Target, a bacterial conjugal transfer protein: MFNDWFVLLKKLSKNNYSTKDIICPECGQKNIECIFVGNSTTHIGYLPIWCRSCNKGIQISRVEIPKKVNMIEFGDLEAIKNMIPSFEHIVPK

Starting design, a 63-residue minibinder: GLRVLIYDKNGNLVAKIDVDDLTEKQMAIYMEFTQYDGPNPEEIEEKPKPDLTEEEWEKFLSQ

The predicted pose of the binder on its target:
């Protein structure tokens, strides 16, 4: 359910986006991944969060990217394709 | 935590809102407003494209 993913997003925002101990709310495995994608000058972009086991997740657009996290540039299509799978987007009802 | 960015129809930034301060309904409306951004918004050149109409902003605030 989307609210479980929203709770997960809030947890990540408080732990510097460390996915190490994060449980997937759909399948229960510790296989959550996330990476900011955006403009490194403006620090505006989006955040996909997904489970590599069940291939479900959320994507939050138009976010302020923290200065101290890894990010991919918008134009780096090869990195985006290689690092972010086509996952099922869980959406609010 | 994580801040989402809200722009008016003229492209002005009108709010930076921490997701900790959003209700589930407000977050759902935000995702509806931004659902067409796609994984590679081609153009956030000088400033982001406007993503809220006046009606959409009023709807968001009423939640």
């Amino acid at each position: 359910m989307f609210n479980d993913w929203f709770v997960l997003l809030k947890k990540l925002s408080k732990n510097n986006y460390s996915t190490k101990d994060i449980i997937c709310p759909e399948c229960g495995q510790k296989n959550i991944e996330c990476i900011f994608v955006g403009n490194s000058t403006t620090h505006i972009g989006y955040l996909p969060i997904w489970c590599r086991s069940c291939n479900k997740g959320i994507q939050i657009s138009r976010v302020e990217i923290p200065k101290k996290v890894n990010m991919i540039e918008f134009g780096d299509l090869e990195a985006i394709k290689n690092m972010i799978p086509s996952f099922e987007h869980i959406v609010p009802k | 935590g994580l801040r989402v960015l809200i722009y008016d129809k003229n492209g002005n930034l009108v709010a930076k809102i921490d997701v900790d301060d959003l209700t589930e309904k407000q977050m759902a409306i935000y995702m509806e407003f931004t659902q067409y951004d796609g994984p590679n918004p081609e153009e956030i050149e000088e400033k982001p494209k406007p993503d809220l109409t006046e009606e959409e902003w009023e709807k968001f605030l009423s939640q």

The site combined a helical face of the target (F2, N3, F6, L9, K10, S13, K14) with strands carrying I44 to L47 and Q59 to E64, bordered by loop residues such as F36, F74 and P92. The binder's first strand paired with the target's backbone at R62 and E64. Its first helix lay against target F2, F6 and I60, and its second against Y46 and F74. All structures and binding effects described here were computed, and none was measured.

Each step mutated the reference, meaning the best design so far, and was compared with it. The first was M31Q, in the binder's first helix, where methionine packed against target F2, I60 and P92. The ranking stayed about level, and the starting design remained the reference. Glutamine kept F2 and P92, lost I60 and hydrogen-bonded to the backbone of target Q59. The polar bond may have offset the lost packing.

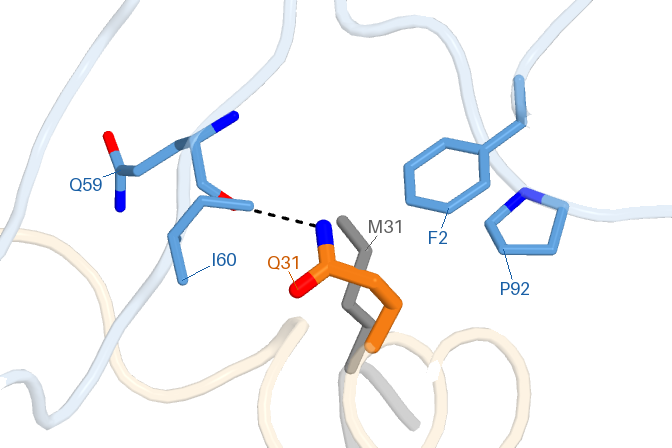
M31Q beside target F2, Q59, I60 and P92, with the old side chain gray, the new one orange and target residues blue. Each close-up shows one of several predicted models, with close polar atoms joined by dashes; only those that persist from model to model count as bonds in the text.

R3L changed a first-strand arginine that met target E64 through a backbone hydrogen bond, packing and a salt bridge. By the model, the mutant was about as likely to bind, and it was not kept. Leucine preserved everything but the salt bridge, suggesting that this charge pair added little.

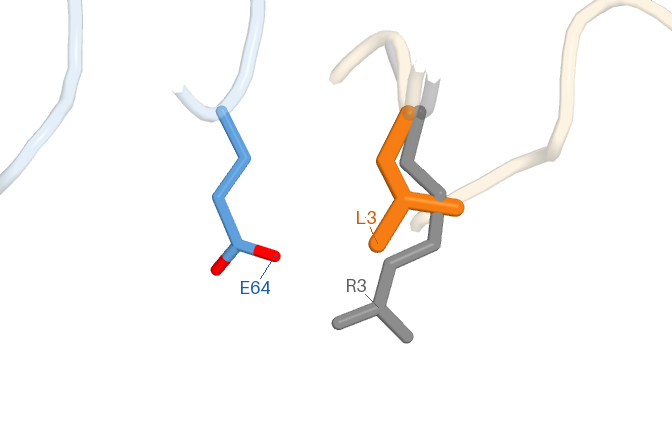
R3L next to target E64.

Further along that strand, L5E replaced a leucine that packed on target I44 and R62 and bonded to the R62 backbone. The modelled interaction got weaker, so leucine stayed. Glutamate retained the backbone bond and the I44 contact, but neither packed on R62 nor formed a salt bridge with it. The position apparently needed nonpolar surface more than an opposite charge.

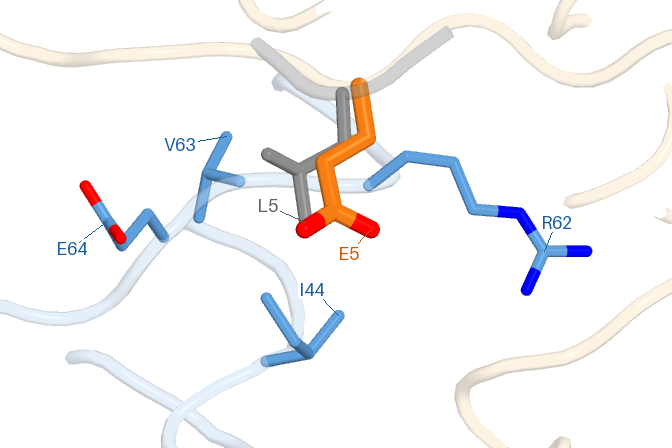
L5E among target I44, R62, V63 and E64.

V19I enlarged a binder loop residue that only grazed target F6, L9, K10 and S13. The design ranked much as before and was set aside. Isoleucine did pack on target L9 and K10, but the added contact brought no evident benefit.

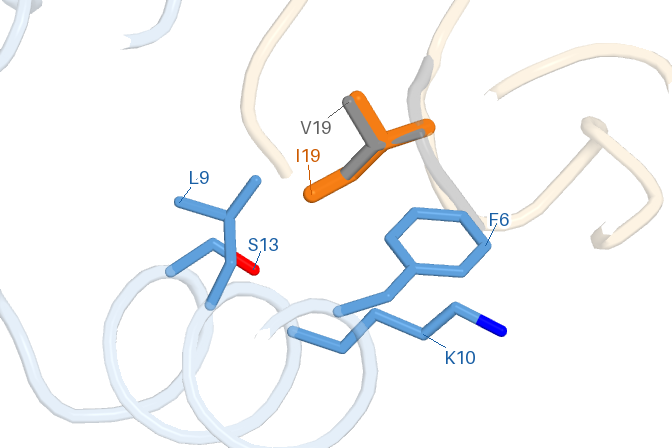
V19I facing target F6, L9, K10 and S13.

The next step was L22S+Y30F. Binder L22, in a loop, lay lightly against target F6 and K10, while Y30, in the first helix, hydrogen-bonded to the backbone of target S61 and R62. The pair ranked far worse and was discarded. S22 made a backbone bond to target K10, F30 had no stable target contact, and the salt bridge from binder D20 to target K14 disappeared. Loss of the tyrosine hydroxyl was a plausible cause, although the serine could also have unsettled its loop.

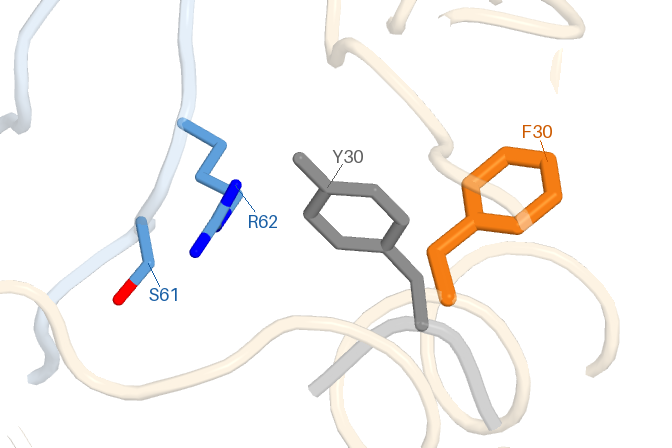
Y30F near target S61 and R62.

F33Y+P39L combined a first-helix phenylalanine that had no lasting target contact with a loop proline that packed on target Y46. The modelled interaction was essentially unchanged, and the reference stood. Y33 brushed target R62, and L39 brushed Q59 without packing on Y46. The proline's contact therefore seemed dispensable.

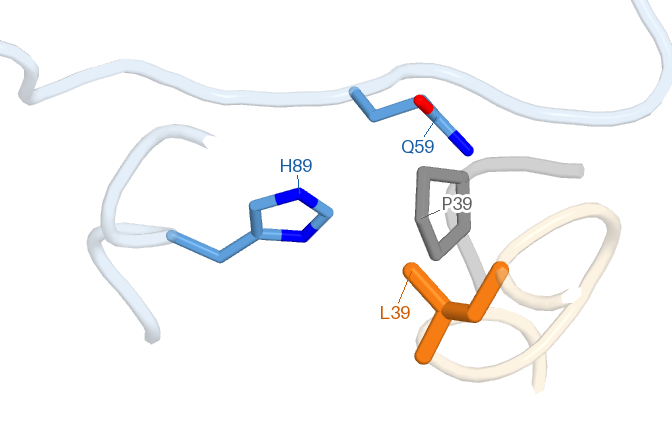
P39L with target Q59 and H89, the old binder overlaid on the new pose.

R3F+P39G revisited the binder arginine paired with target E64 and the proline resting on target Y46. The ranking hardly moved, and neither mutation was retained. F3 held only the backbone bond to E64, and G39 scarcely reached Y46. Both positions appeared tolerant, probably because the strand pairing at position 3 did not depend on a particular side chain.

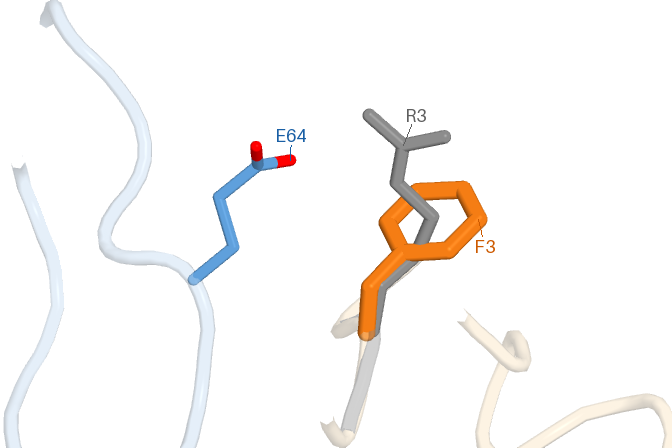
R3F alongside target E64.

L2V shortened a leucine near the binder's N-terminus that packed on target L9, F36 and V63. The model found binding neither more nor less likely, so leucine remained. Valine kept F36 and V63, exchanged L9 for Y17 and P66, and made a backbone bond to target Y17. With other contacts gained and lost elsewhere, this mostly nonpolar patch seemed to accept either aliphatic residue.

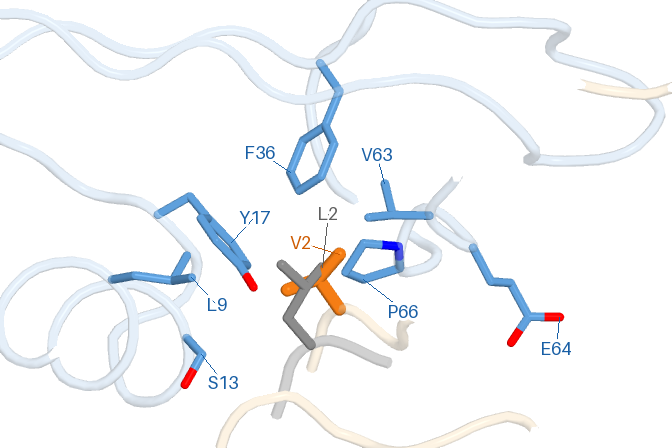
L2V surrounded by target L9, S13, Y17, F36, V63, E64 and P66.

L2R+N40Q altered the same leucine along with a binder loop asparagine at the fringe of target Y46 and F74. This design was far less likely to bind, by the model, and was dropped. It could not be placed on the target with confidence, so no new contacts could be read. A charge forced among target L9, F36 and V63 was the likelier problem, but N40Q was never tested separately.

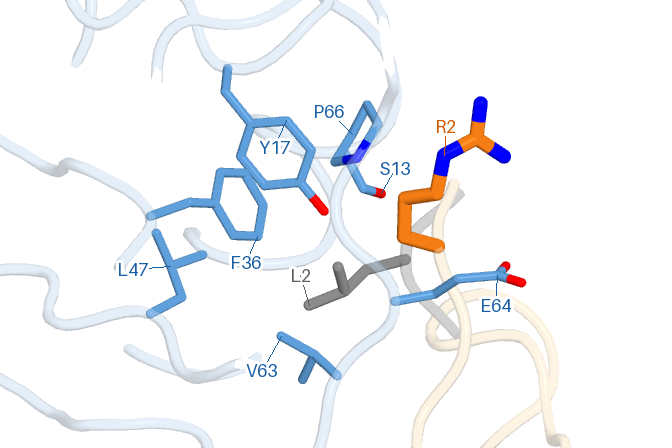
L2R with target S13, Y17, F36, L47, V63, E64 and P66.

E43A removed a glutamate from the binder's second helix that had no steady contact with the target. The mutant ranked better and became the reference. Alanine itself only skimmed target R62, while binder E45 gained packing on target N39 and T42. The benefit may have been indirect, with helix-favoring alanine helping this segment settle against the target.

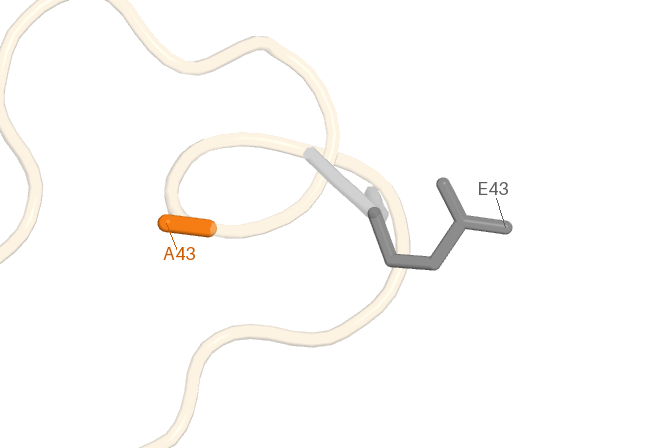
E43A with the old binder overlaid on the new pose and no target residue near enough to draw.

In M31N+D37E, the binder methionine had packed on target F2, I60 and P92, and the loop aspartate had packed and hydrogen-bonded with target S61 while forming a salt bridge to R62. The modelled interaction became much weaker, and both mutations were rejected. N31 lost I60 without the Q59 bond that glutamine had made. E37 kept the salt bridge and packed on R62 but left S61, and binder T34, P39 and I44 each lost a packing contact. Side-chain length may have mattered at either position, since one became shorter and the other longer.

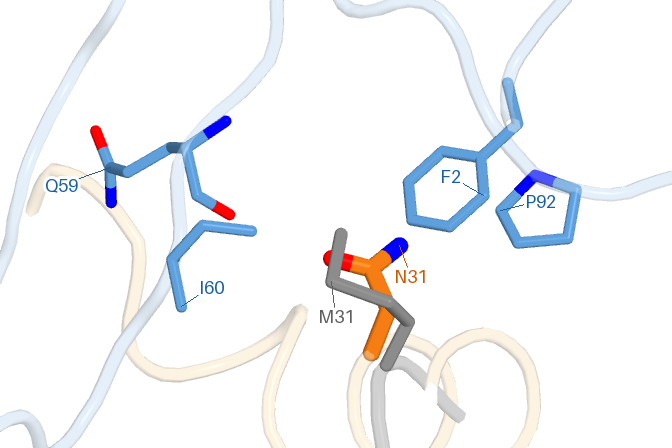
M31N beside target F2, Q59, I60 and P92.

V4D put a charge into the binder's first strand, at a valine only marginally in touch with target I60, R62 and V63. It ranked far worse and went no further. The model produced no reliable bound arrangement. Valine favors strands and aspartate does not, so the mutation may have disrupted the binder's fold or the strand that paired with the target.

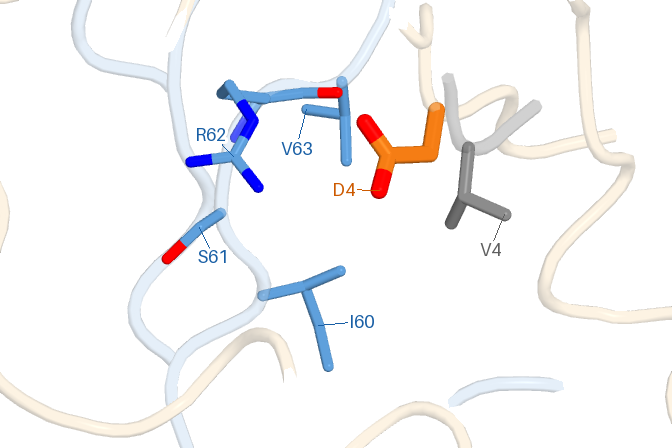
V4D near target I60, S61, R62 and V63.

V4N+K16Y changed that valine again, together with a second-strand lysine that formed a salt bridge with target E64. By the model, binding became much less likely, and the reference was unchanged. N4 made the same faint contacts as valine, and Y16 held none. Binder D20 also lost its bridge to target K14, and binder E45 let go of target T42. A poor strand former at position 4 would explain both this result and V4D, though losing the lysine could have contributed.

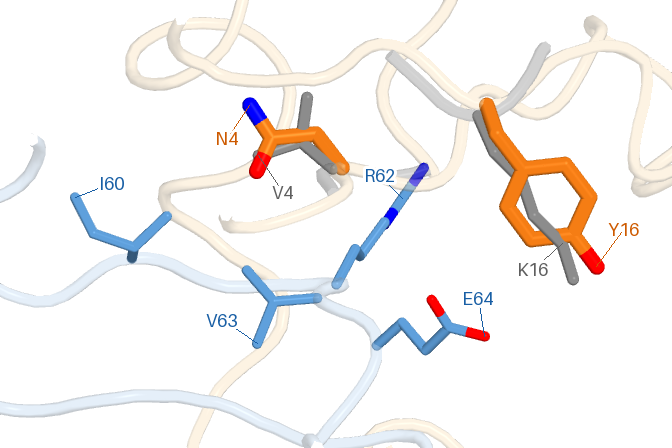
V4N+K16Y with target I60, R62, V63 and E64.

L5E+I44Y involved the binder leucine lying on target I44 and R62, and the binder's own I44, which packed from the second helix on target G45, Y46, R62 and F74. The combination ranked far worse and was not adopted. E5 again failed to pack on R62. Y44 lost target Y46 but reached target I44 and the R62 backbone, while binder D37 lost its bond to target S61. L5E had already been unfavorable alone, so the tyrosine's share was uncertain; it evidently did not rescue the design.

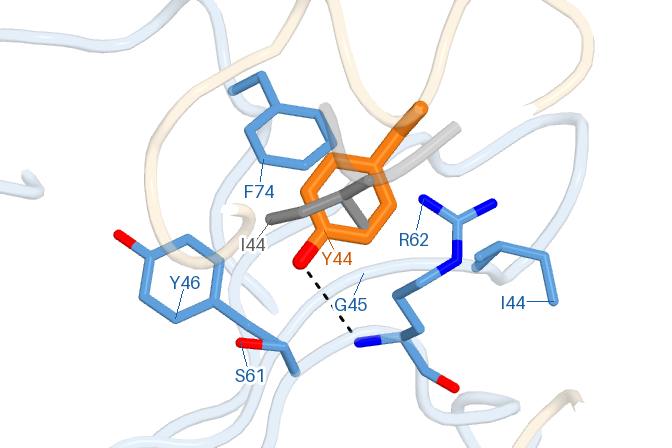
Binder I44Y among target I44, G45, Y46, S61, R62 and F74.

Y30I+E45A replaced two hydrogen-bonding side chains on the binder. The tyrosine had packed on target S61 and bonded to the S61 and R62 backbone, and the second-helix glutamate had packed and bonded with target N39 and T42. The modelled interaction weakened, and the pair was left behind. Neither new residue kept a steady target contact, and binder I44 slipped off target G45 and Y46. Either lost anchor could have been responsible, although this was the second setback involving removal of the Y30 hydroxyl.

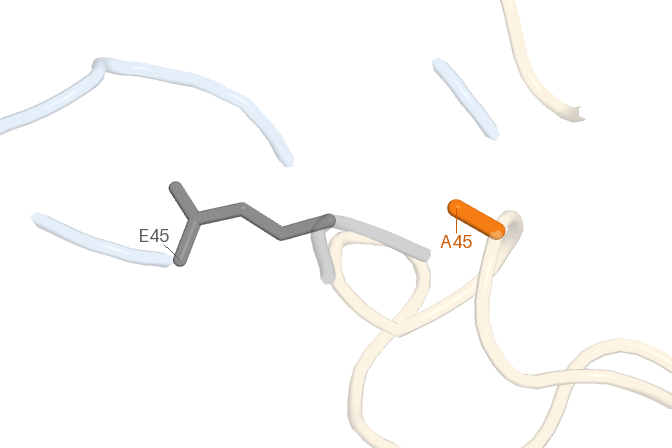
E45A with the old binder overlaid on the new pose and no target residue within drawing range.

D20N+P50G mutated two binder loops, at an aspartate that formed a salt bridge with target K14 and a proline that just reached target R62. The result was more likely to bind, by the model, and took over as the reference. N20 traded the bridge for packing on target K10 and a hydrogen bond to S13, while G50 stayed peripheral. Binder G1 gained backbone bonds to target S13 and Y17, and binder E24 packed on target F6. A closer fit along the target's helix may have helped, but so might glycine's flexibility.

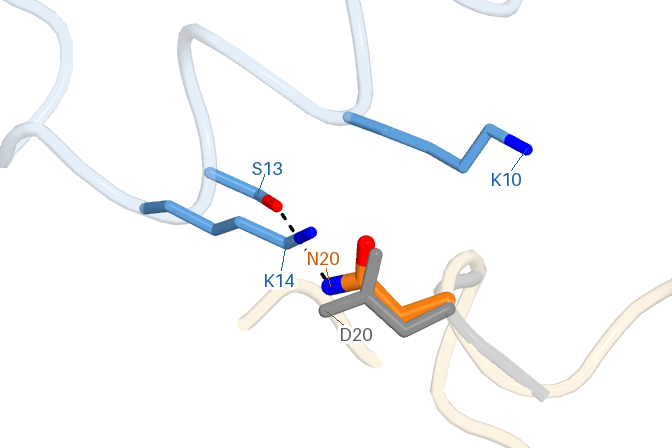
D20N facing target K10, S13 and K14.

L5Y+F33D changed the first-strand leucine on target I44 and R62, and the first-helix phenylalanine, which now lightly touched R62. The modelled interaction got stronger, and both mutations were carried forward. Y5 kept leucine's contacts and extended its packing to target V63 and E64, whereas D33 remained marginal. The broad aromatic ring offered the more visible explanation, though an acid near target R62 might also have helped, and neither mutation was tested alone.

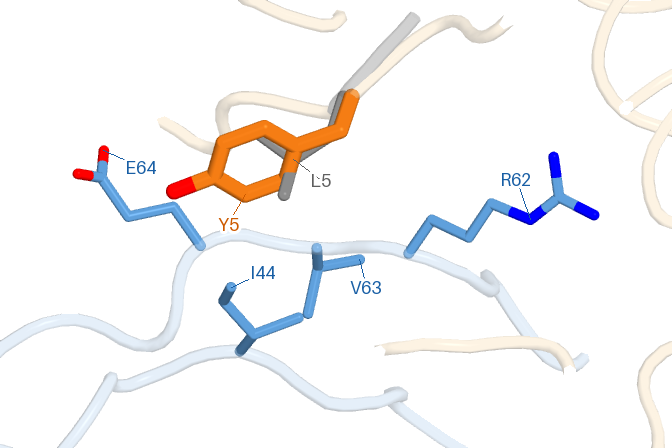
L5Y against target I44, R62, V63 and E64.

The best design overall carried L5Y+D20N+F33D+E43A+P50G. It ranked far better than the start, and its interface was predicted with confidence.

Its sequence: GLRVYIYDKNGNLVAKIDVNDLTEKQMAIYMEDTQYDGPNPEAIEEKPKGDLTEEEWEKFLSQ

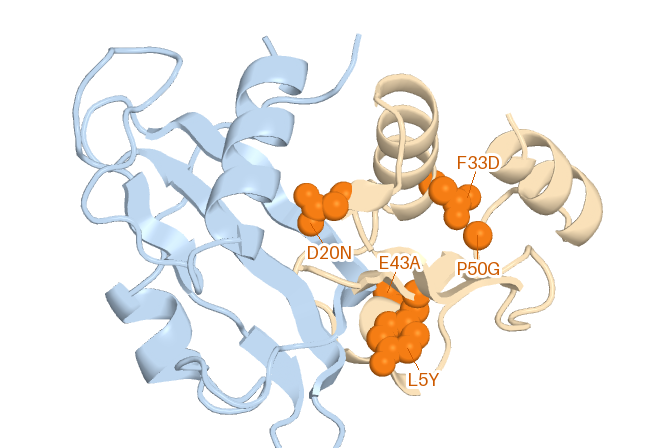
The whole final complex, with the target pale blue, the binder pale orange and side chains that differ from the start as orange spheres.

Taken together, the predictions favored a binder built around the target's S61 to E64 strand. Binder positions 3 and 5 paired with its backbone, supported by a strand-forming valine at 4, a hydrogen-bonding tyrosine at 30 and a short acid at 37 that engaged target S61 and R62. Position 5 suited a large hydrophobic or aromatic side chain, and position 2 an aliphatic one against target F36 and V63. Binder M27 and M31 covered target F2, F6 and I60, with glutamine tolerated at 31. In the second helix, binder I44 packed on target Y46 and F74, and binder E45 bonded to target N39 and T42.

At the edges, the predictions favored alanine at binder position 43 and, as pairs, asparagine at 20 with glycine at 50 and aspartate at 33 with tyrosine at 5. The side chains at 3 and 39 were forgiving, and the salt bridges from binder R3 and D20 appeared optional. The clearest things to avoid were acids at positions 4 and 5. On evidence from paired mutations only, the predictions also argued against arginine at 2, asparagine at 4, M31N+D37E and removal of the Y30 hydroxyl.